# Binding a Streptomyces GYD domain-containing protein with a minibinder

Target, a GYD domain-containing protein from Streptomyces: MRMLLKVQMDTQMSNEAIRQGTLEETLGKAMSAIRPEAAYFTTENGCRTAYVFFDLAESADMPKTAEPFFLELGAKVSYTPVMNREDLAKGLGAMETAG

Starting minibinder: SNNTMEITAEEMEKLVAALKKAIIDEEAIRAILREYVKSPVYGIRVSYAAGILKAEGQSDEHVALVKRVGKEVKAEFEAQ

Structure prediction before any mutation:
Amino acid sequence: MRMLLKVQMDTQMSNEAIRQGTLEETLGKAMSAIRPEAAYFTTENGCRTAYVFFDLAESADMPKTAEPFFLELGAKVSYTPVMNREDLAKGLGAMETAG
Amino acid sequence: SNNTMEITAEEMEKLVAALKKAIIDEEAIRAILREYVKSPVYGIRVSYAAGILKAEGQSDEHVALVKRVGKEVKAEFEAQ
């Protein structure tokens, strides 16, 4: 299932990761485990924030996906099902043929 | 201005494939990484690529070399 993982990093912990020069390594390791379709880095509510679009194969994968961000960055994490353009077209098409 | 910086699966597949082909050829790795060093997400990409190489069974020597050369290329760029 196509998902948005929103990672809002704790300011104090991510400041420390910047000071120690480890933030990029922490994010890169997490990205290598998730292998996202795309990831974007921004700020939101005054916090360093990552938007990570990935395929969640099963719900049992949720802890291993989120735990690095909880443990290393003190993050607030949310999962949102999403559609790209093709997913939306397929879903709307299925509604028409079902009715 | 836009604060958004991106990493895509397609770009990372290309980078990882190039690094796998280079194996432990330090000069080949350096040439590849020099193409990326201007990127605002360079360090994330290098660490991402190293993580993929490790997960896919590349030698510890190969993974360590990518990380070391990644830092050297960044330091070289910043010294300009």

The structures and outcomes below were computed by a structural model and remain unverified predictions.

## The binder's third helix

With proline in place of the binder's Ile44, the first mutant ranked far worse than the starting design. Isoleucine had rested against the target's Glu24, Leu27 and Phe41, whereas the mutant could not be placed reliably. Proline offers less hydrophobic surface and lacks the amide hydrogen used in helical bonding, so both packing and helix 3 probably suffered.

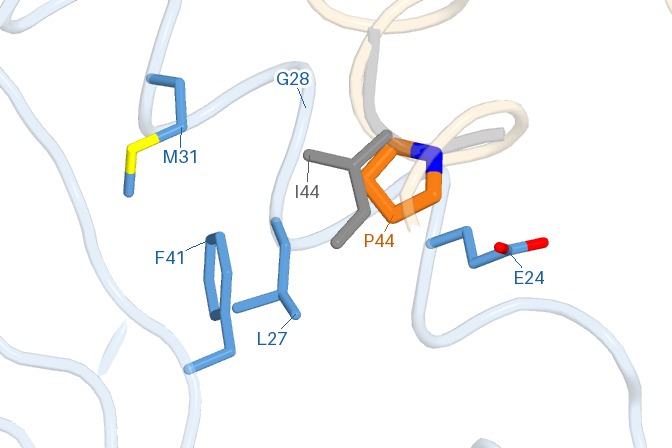
Proline (new, orange) in place of Ile44 (old, gray), overlaid on the earlier pose, with the target's Glu24, Leu27 and Phe41 in blue. The close-ups each come from a single predicted structure, whose polar contacts are dashed; only those that persist from model to model count as bonds in the text.

Serine in place of Ile52 scored below the starting design. Isoleucine had covered the target's Ser32 and Arg35, and without it the docking became uncertain. A small polar side chain presumably could not replace that nonpolar cover.

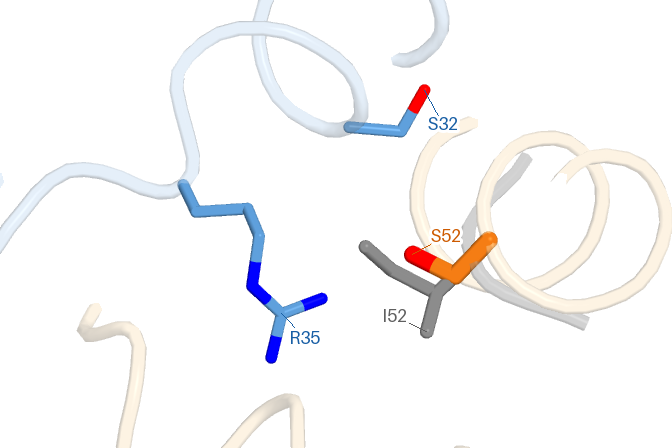
Serine in place of Ile52, beside the target's Ser32 and Arg35.

## The strand edge and the adjoining helical face

A mutant with glutamate in place of Met5, leucine in place of Glu6 and phenylalanine in place of Thr8 came out far behind in the prediction. Met5 had lain against the target's Phe41 and hydrogen-bonded to it backbone to backbone. Glu6 had leaned on the target's Tyr40, while Thr8 only grazed its Glu37 and Ala38. No dependable pose remained. A charge beside the Phe41 ring may have been costly, but the mutations could not be judged separately.

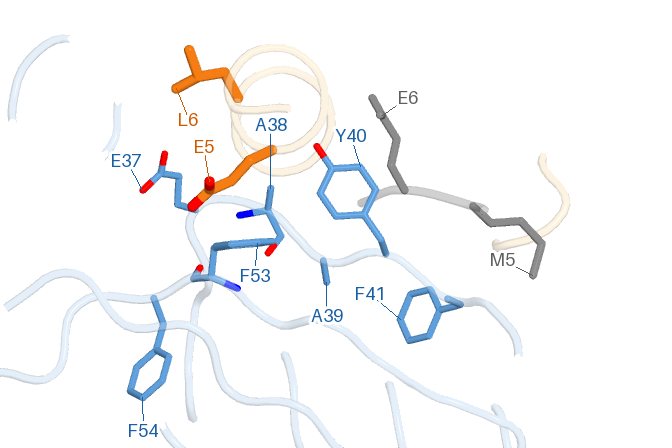
Glutamate in place of Met5 and leucine in place of Glu6, overlaid on the earlier pose near the target's Tyr40 and Phe41.

Leucine in place of Ala9 made the binder far less likely to bind, by the model. Alanine, in helix 1, had sat against the target's Glu37 and shared a backbone hydrogen bond with it. The mutant found no clear placement, perhaps because backbones this close left little room for leucine.

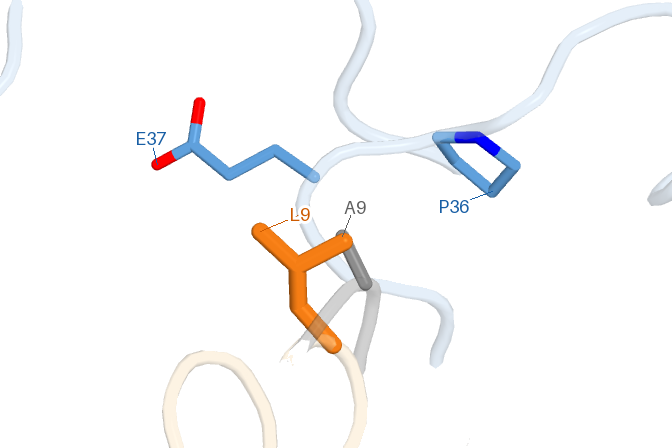
Leucine in place of Ala9, overlaid on the earlier pose beside the target's Pro36 and Glu37.

Isoleucine in place of Thr4, phenylalanine in place of Val41 and glutamine in place of Tyr48 together ranked far worse. Thr4 had been peripheral, but Val41 had met the target's Phe41, and Tyr48 had spread over its Gly28, Met31, Ser32 and Pro36. The mutant's pose was unresolved. Crowding at position 41 and lost hydrophobic cover at 48 were both plausible causes.

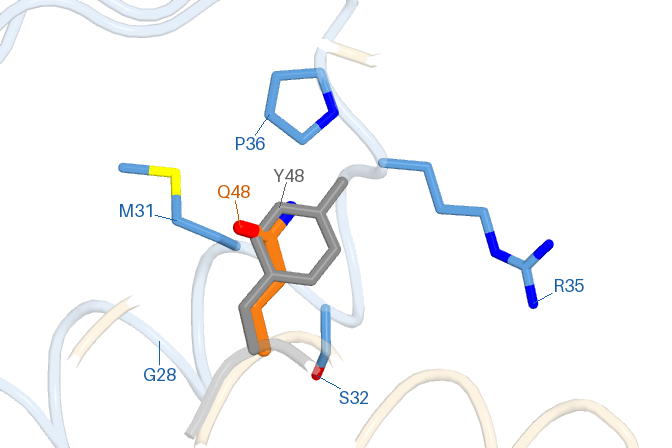
Glutamine in place of Tyr48, near the target's Gly28, Met31, Ser32 and Pro36.

Tyrosine in place of Ala9 scored far below the starting design. Alanine's close fit against the target's Glu37 again gave way to an uncertain pose. That an aromatic ring fared like leucine suggested a limit on size.

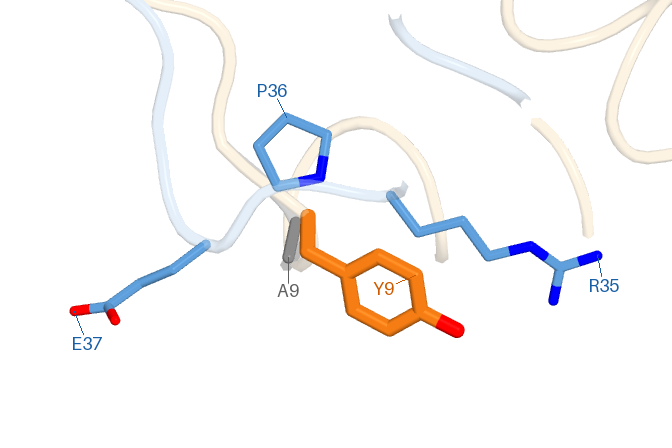
Tyrosine in place of Ala9, overlaid on the earlier pose near the target's Arg35, Pro36 and Glu37.

With methionine in place of Ile44, serine in place of Tyr48 and asparagine in place of Gly51, the next mutant came out far behind in the prediction and could not be docked with confidence. Gly51 had only brushed the target's Ser32, but the other residues had covered the surface from its Glu24 to Pro36. Serine probably left the target's Met31 exposed, although no single mutation could be blamed. The starting design was still the running best.

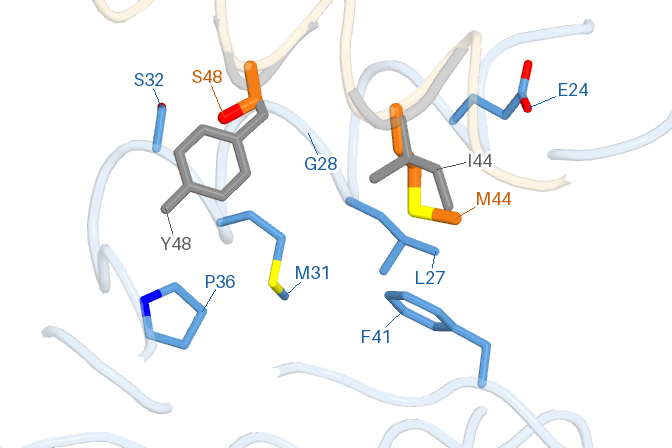
Methionine in place of Ile44 and serine in place of Tyr48, facing the target's Leu27, Met31 and Phe41.

## The rim and an outlying loop

Glutamine in place of Ala55 ranked far better and became the running best. Alanine had hardly reached the target's Arg35. Glutamine, also on helix 3, hydrogen-bonded to that arginine and to the backbone of the target's Ser32. Its longer side chain, tipped with an amide that both donates and accepts hydrogen bonds, appeared well matched to this polar rim.

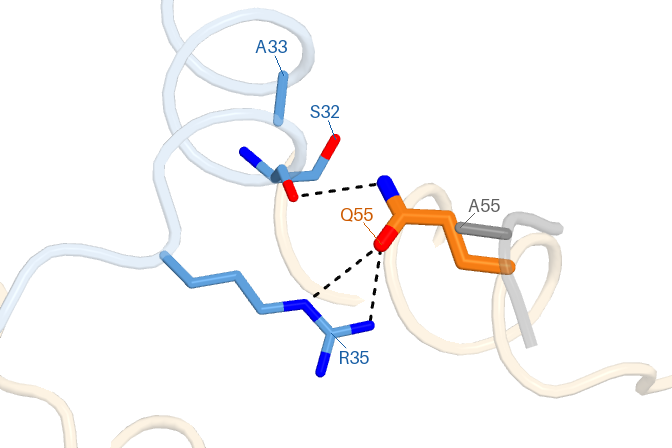
Glutamine in place of Ala55, with the target's Ser32, Ala33 and Arg35.

Glycine in place of Ile24 came out ahead in the prediction and was carried forward. Neither residue in this binder loop made lasting contact with the target, so the contacts did not explain the gain. Glycine may have eased the loop's conformation.

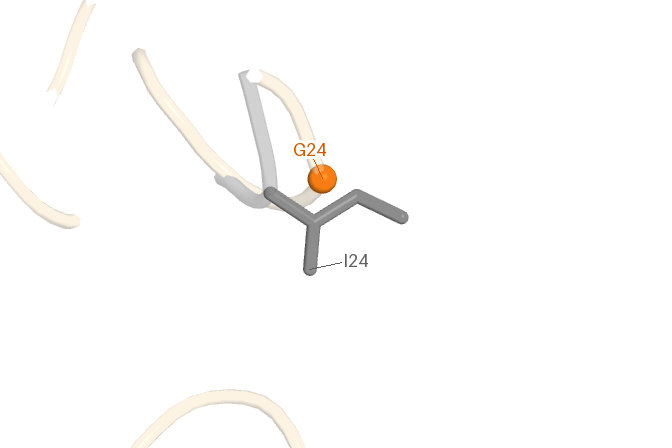
Glycine in place of Ile24, with no target residue near enough to be drawn.

## Around the target's Met31 and Tyr40

Tryptophan in place of Met12 scored below the running best. Methionine, in helix 1, had made no persistent contact, whereas tryptophan lay against the target's Met31, Pro36 and Ala39. Gln55 gained a hydrogen bond to the target's Ser32, but Tyr48 lost touch with Pro36, and Glu6 lost the hydrogen bond it had by then formed with the target's Tyr40. Tryptophan and Tyr48 may have competed for space.

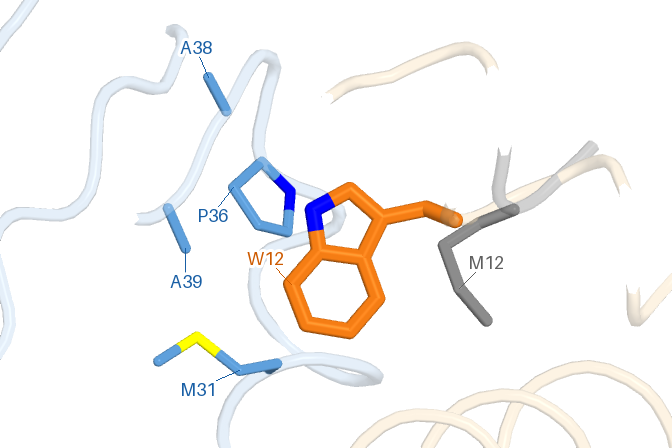
Tryptophan in place of Met12, near the target's Met31, Pro36 and Ala39.

With tryptophan in place of Glu6, the binder ranked worse. The new ring still leaned on the target's Tyr40 but lacked glutamate's hydrogen bond. Although Gln55 again gained a bond to the target's Ser32, Met5 lost both its packing and its backbone bond with the target's Phe41. The bulk seemed to have unsettled this loop.

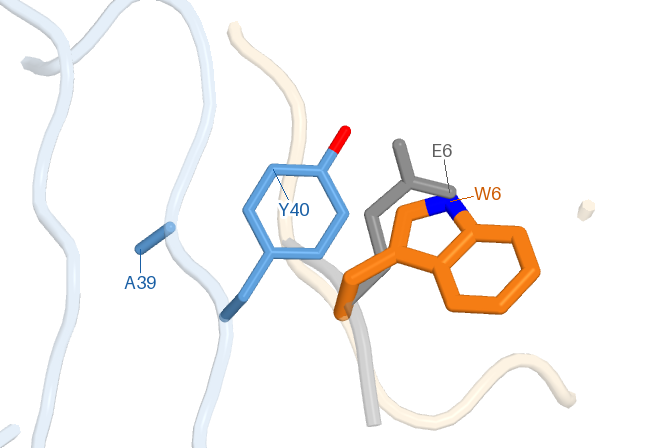
Tryptophan in place of Glu6, beside the target's Ala39 and Tyr40.

Tryptophan in place of Met12, valine in place of Ser47 and methionine in place of Tyr48 together scored above the running best and replaced it. This time tryptophan lay along the target's Arg35 and hydrogen-bonded to the backbone of its Pro36. Valine traded serine's hydrogen bonds to the backbone of the target's Glu25 and Lys29 for packing on Glu25, Gly28 and Lys29. Methionine kept tyrosine's contacts, while Glu6 lost its bond to the target's Tyr40. Since tryptophan alone had ranked worse, its surroundings evidently mattered. Flexible methionine may have made room for it, though valine could also have contributed.

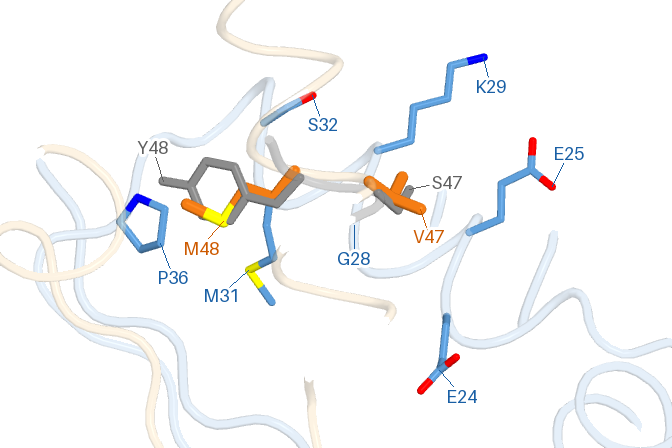
Methionine in place of Tyr48 and valine in place of Ser47, over the target's Glu25, Gly28, Lys29 and Met31.

Asparagine in place of Gly51 ranked about level with the running best and was not kept. Glycine had skimmed the target's Ser32, and asparagine only brushed Gly28, Lys29 and Ser32. Gln55 gained a hydrogen bond to Ser32 while Val47 lost contact with Lys29, changes that may have offset each other.

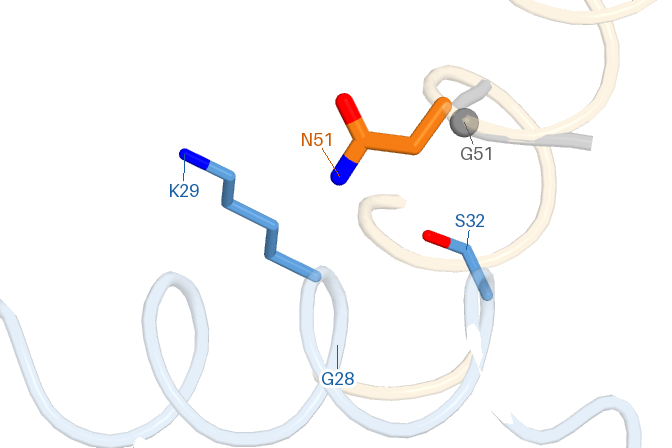
Asparagine in place of Gly51, near the target's Gly28, Lys29 and Ser32.

## The patch around the target's Phe41

Tryptophan in place of Ile7 left the binder far less likely to bind, by the model. Isoleucine had nestled against the target's Phe41 while hydrogen-bonding through its backbone to Ala39. Tryptophan touched the target's Met31, Ala39 and Phe41, but that bond disappeared. Met5 and Val41 also came away from Phe41, and Glu6 from Tyr40, as though the ring had wedged the chains apart.

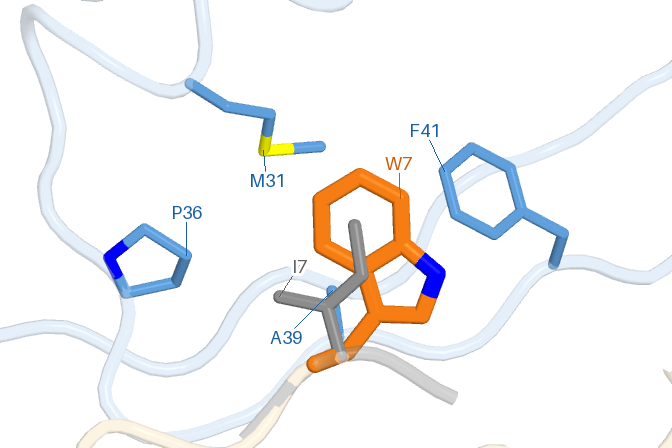
Tryptophan in place of Ile7, among the target's Met31, Ala39 and Phe41.

A mutant with tyrosine in place of Ile7, leucine in place of Trp12 and phenylalanine in place of Val41 ranked far worse. No trustworthy pose replaced the contacts of Ile7 and Val41 with the target's Phe41, or of Trp12 with its Arg35 and Pro36. The added rings may have overfilled the patch, and leucine could not offer tryptophan's side-chain hydrogen bond.

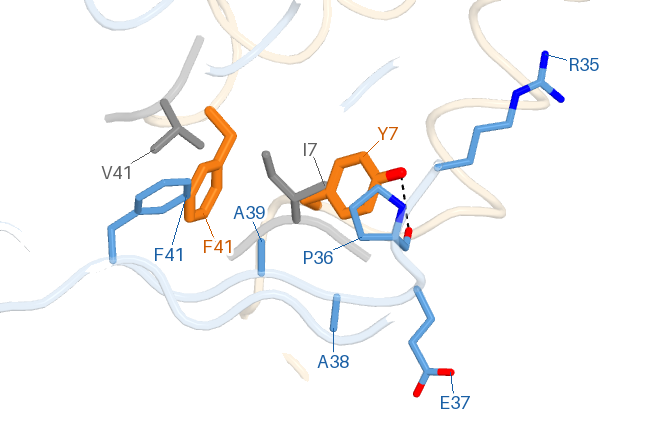
Tyrosine in place of Ile7 and phenylalanine in place of Val41, near the target's Ala39 and Phe41.

## The flanks at the target's Glu24 and Arg35

Isoleucine in place of Glu6, aspartate in place of Trp12 and arginine in place of Gly43 came out far behind in the prediction. Isoleucine kept contact with the target's Tyr40, and arginine formed a salt bridge with its Glu24, which glycine had scarcely touched. However, aspartate lost tryptophan's hold on the target's Arg35 and Pro36, and Met48 also left Pro36. These losses may have outweighed the new charge pair.

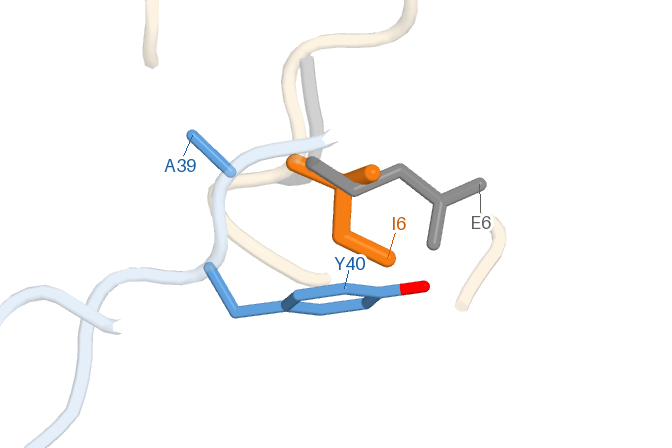
Isoleucine in place of Glu6, beside the target's Ala39 and Tyr40.

Glutamine in place of Ile52 scored far below the running best. It only grazed the target's Ser32, where isoleucine had packed, and the salt bridge between the binder's Glu56 and the target's Arg35 vanished. As with serine, a polar residue seemed unable to hold this part of helix 3 in position.

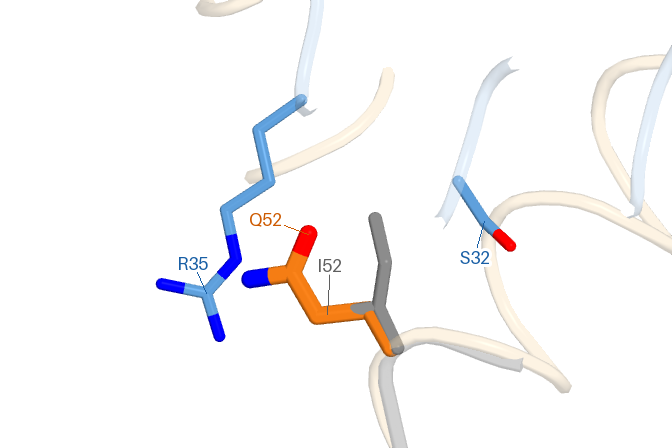
Glutamine in place of Ile52, with the target's Ser32 and Arg35.

Aspartate in place of Glu6, valine in place of Ile52 and valine in place of Glu56 together ranked far worse. Asp6 and Val52 preserved contact with the target's Tyr40 and Ser32, respectively, but uncharged Val56 could not keep the salt bridge to its Arg35. That loss was the most evident explanation, though it was not tested alone.

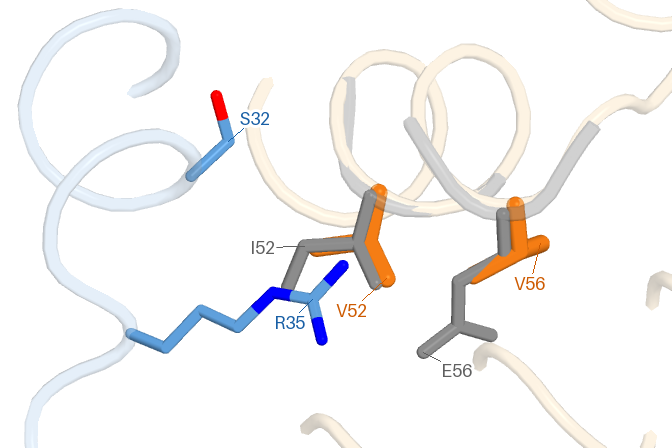
Valine in place of both Ile52 and Glu56, near the target's Ser32 and Arg35.

## The whole interface

The best design overall carried Trp12, Gly24, Val47, Met48 and Gln55, and ranked far better than the start. Its confidently modelled interface also included a salt bridge from the binder's Lys74 to the target's Glu24.

Final sequence: SNNTMEITAEEWEKLVAALKKAIGDEEAIRAILREYVKSPVYGIRVVMAAGILKQEGQSDEHVALVKRVGKEVKAEFEAQ

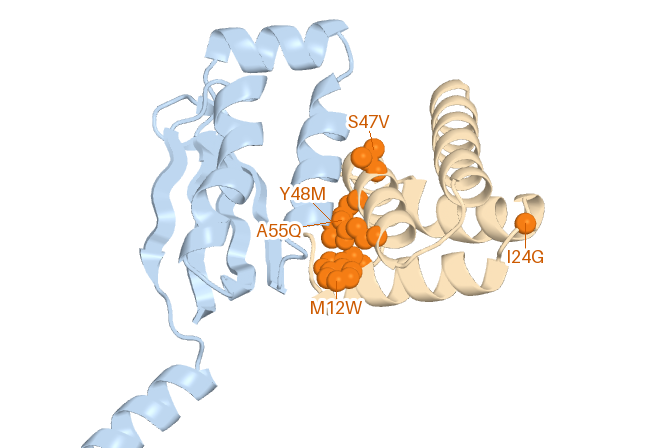
The final complex, with the target pale blue, the binder pale orange and the side chains that differ from the start as orange spheres.

Against this target, the predictions favored backbone pairing of the binder's Ile7 and a small Ala9 with the target's Ala39 and Glu37, alongside Glu6 resting on its Tyr40. Around the target's Phe41 they favored aliphatic side chains: Met5, Ile7, Val41 and Ile44. Along the target's helix they favored nonpolar Val47, Met48 and Ile52, while its Arg35 was best met by the amide of Gln55 and the negative charge of Glu56. Trp12 was favored only in the company of Val47 and Met48, and Gly24 helped from outside the interface.

The predictions argued against tryptophan at binder positions 6 and 7, bulk at 9, proline at 44 and polar residues at 52. Less directly, from combined mutations, they also disfavored a ring at 41, serine or glutamine at 48 and loss of the charge at 56.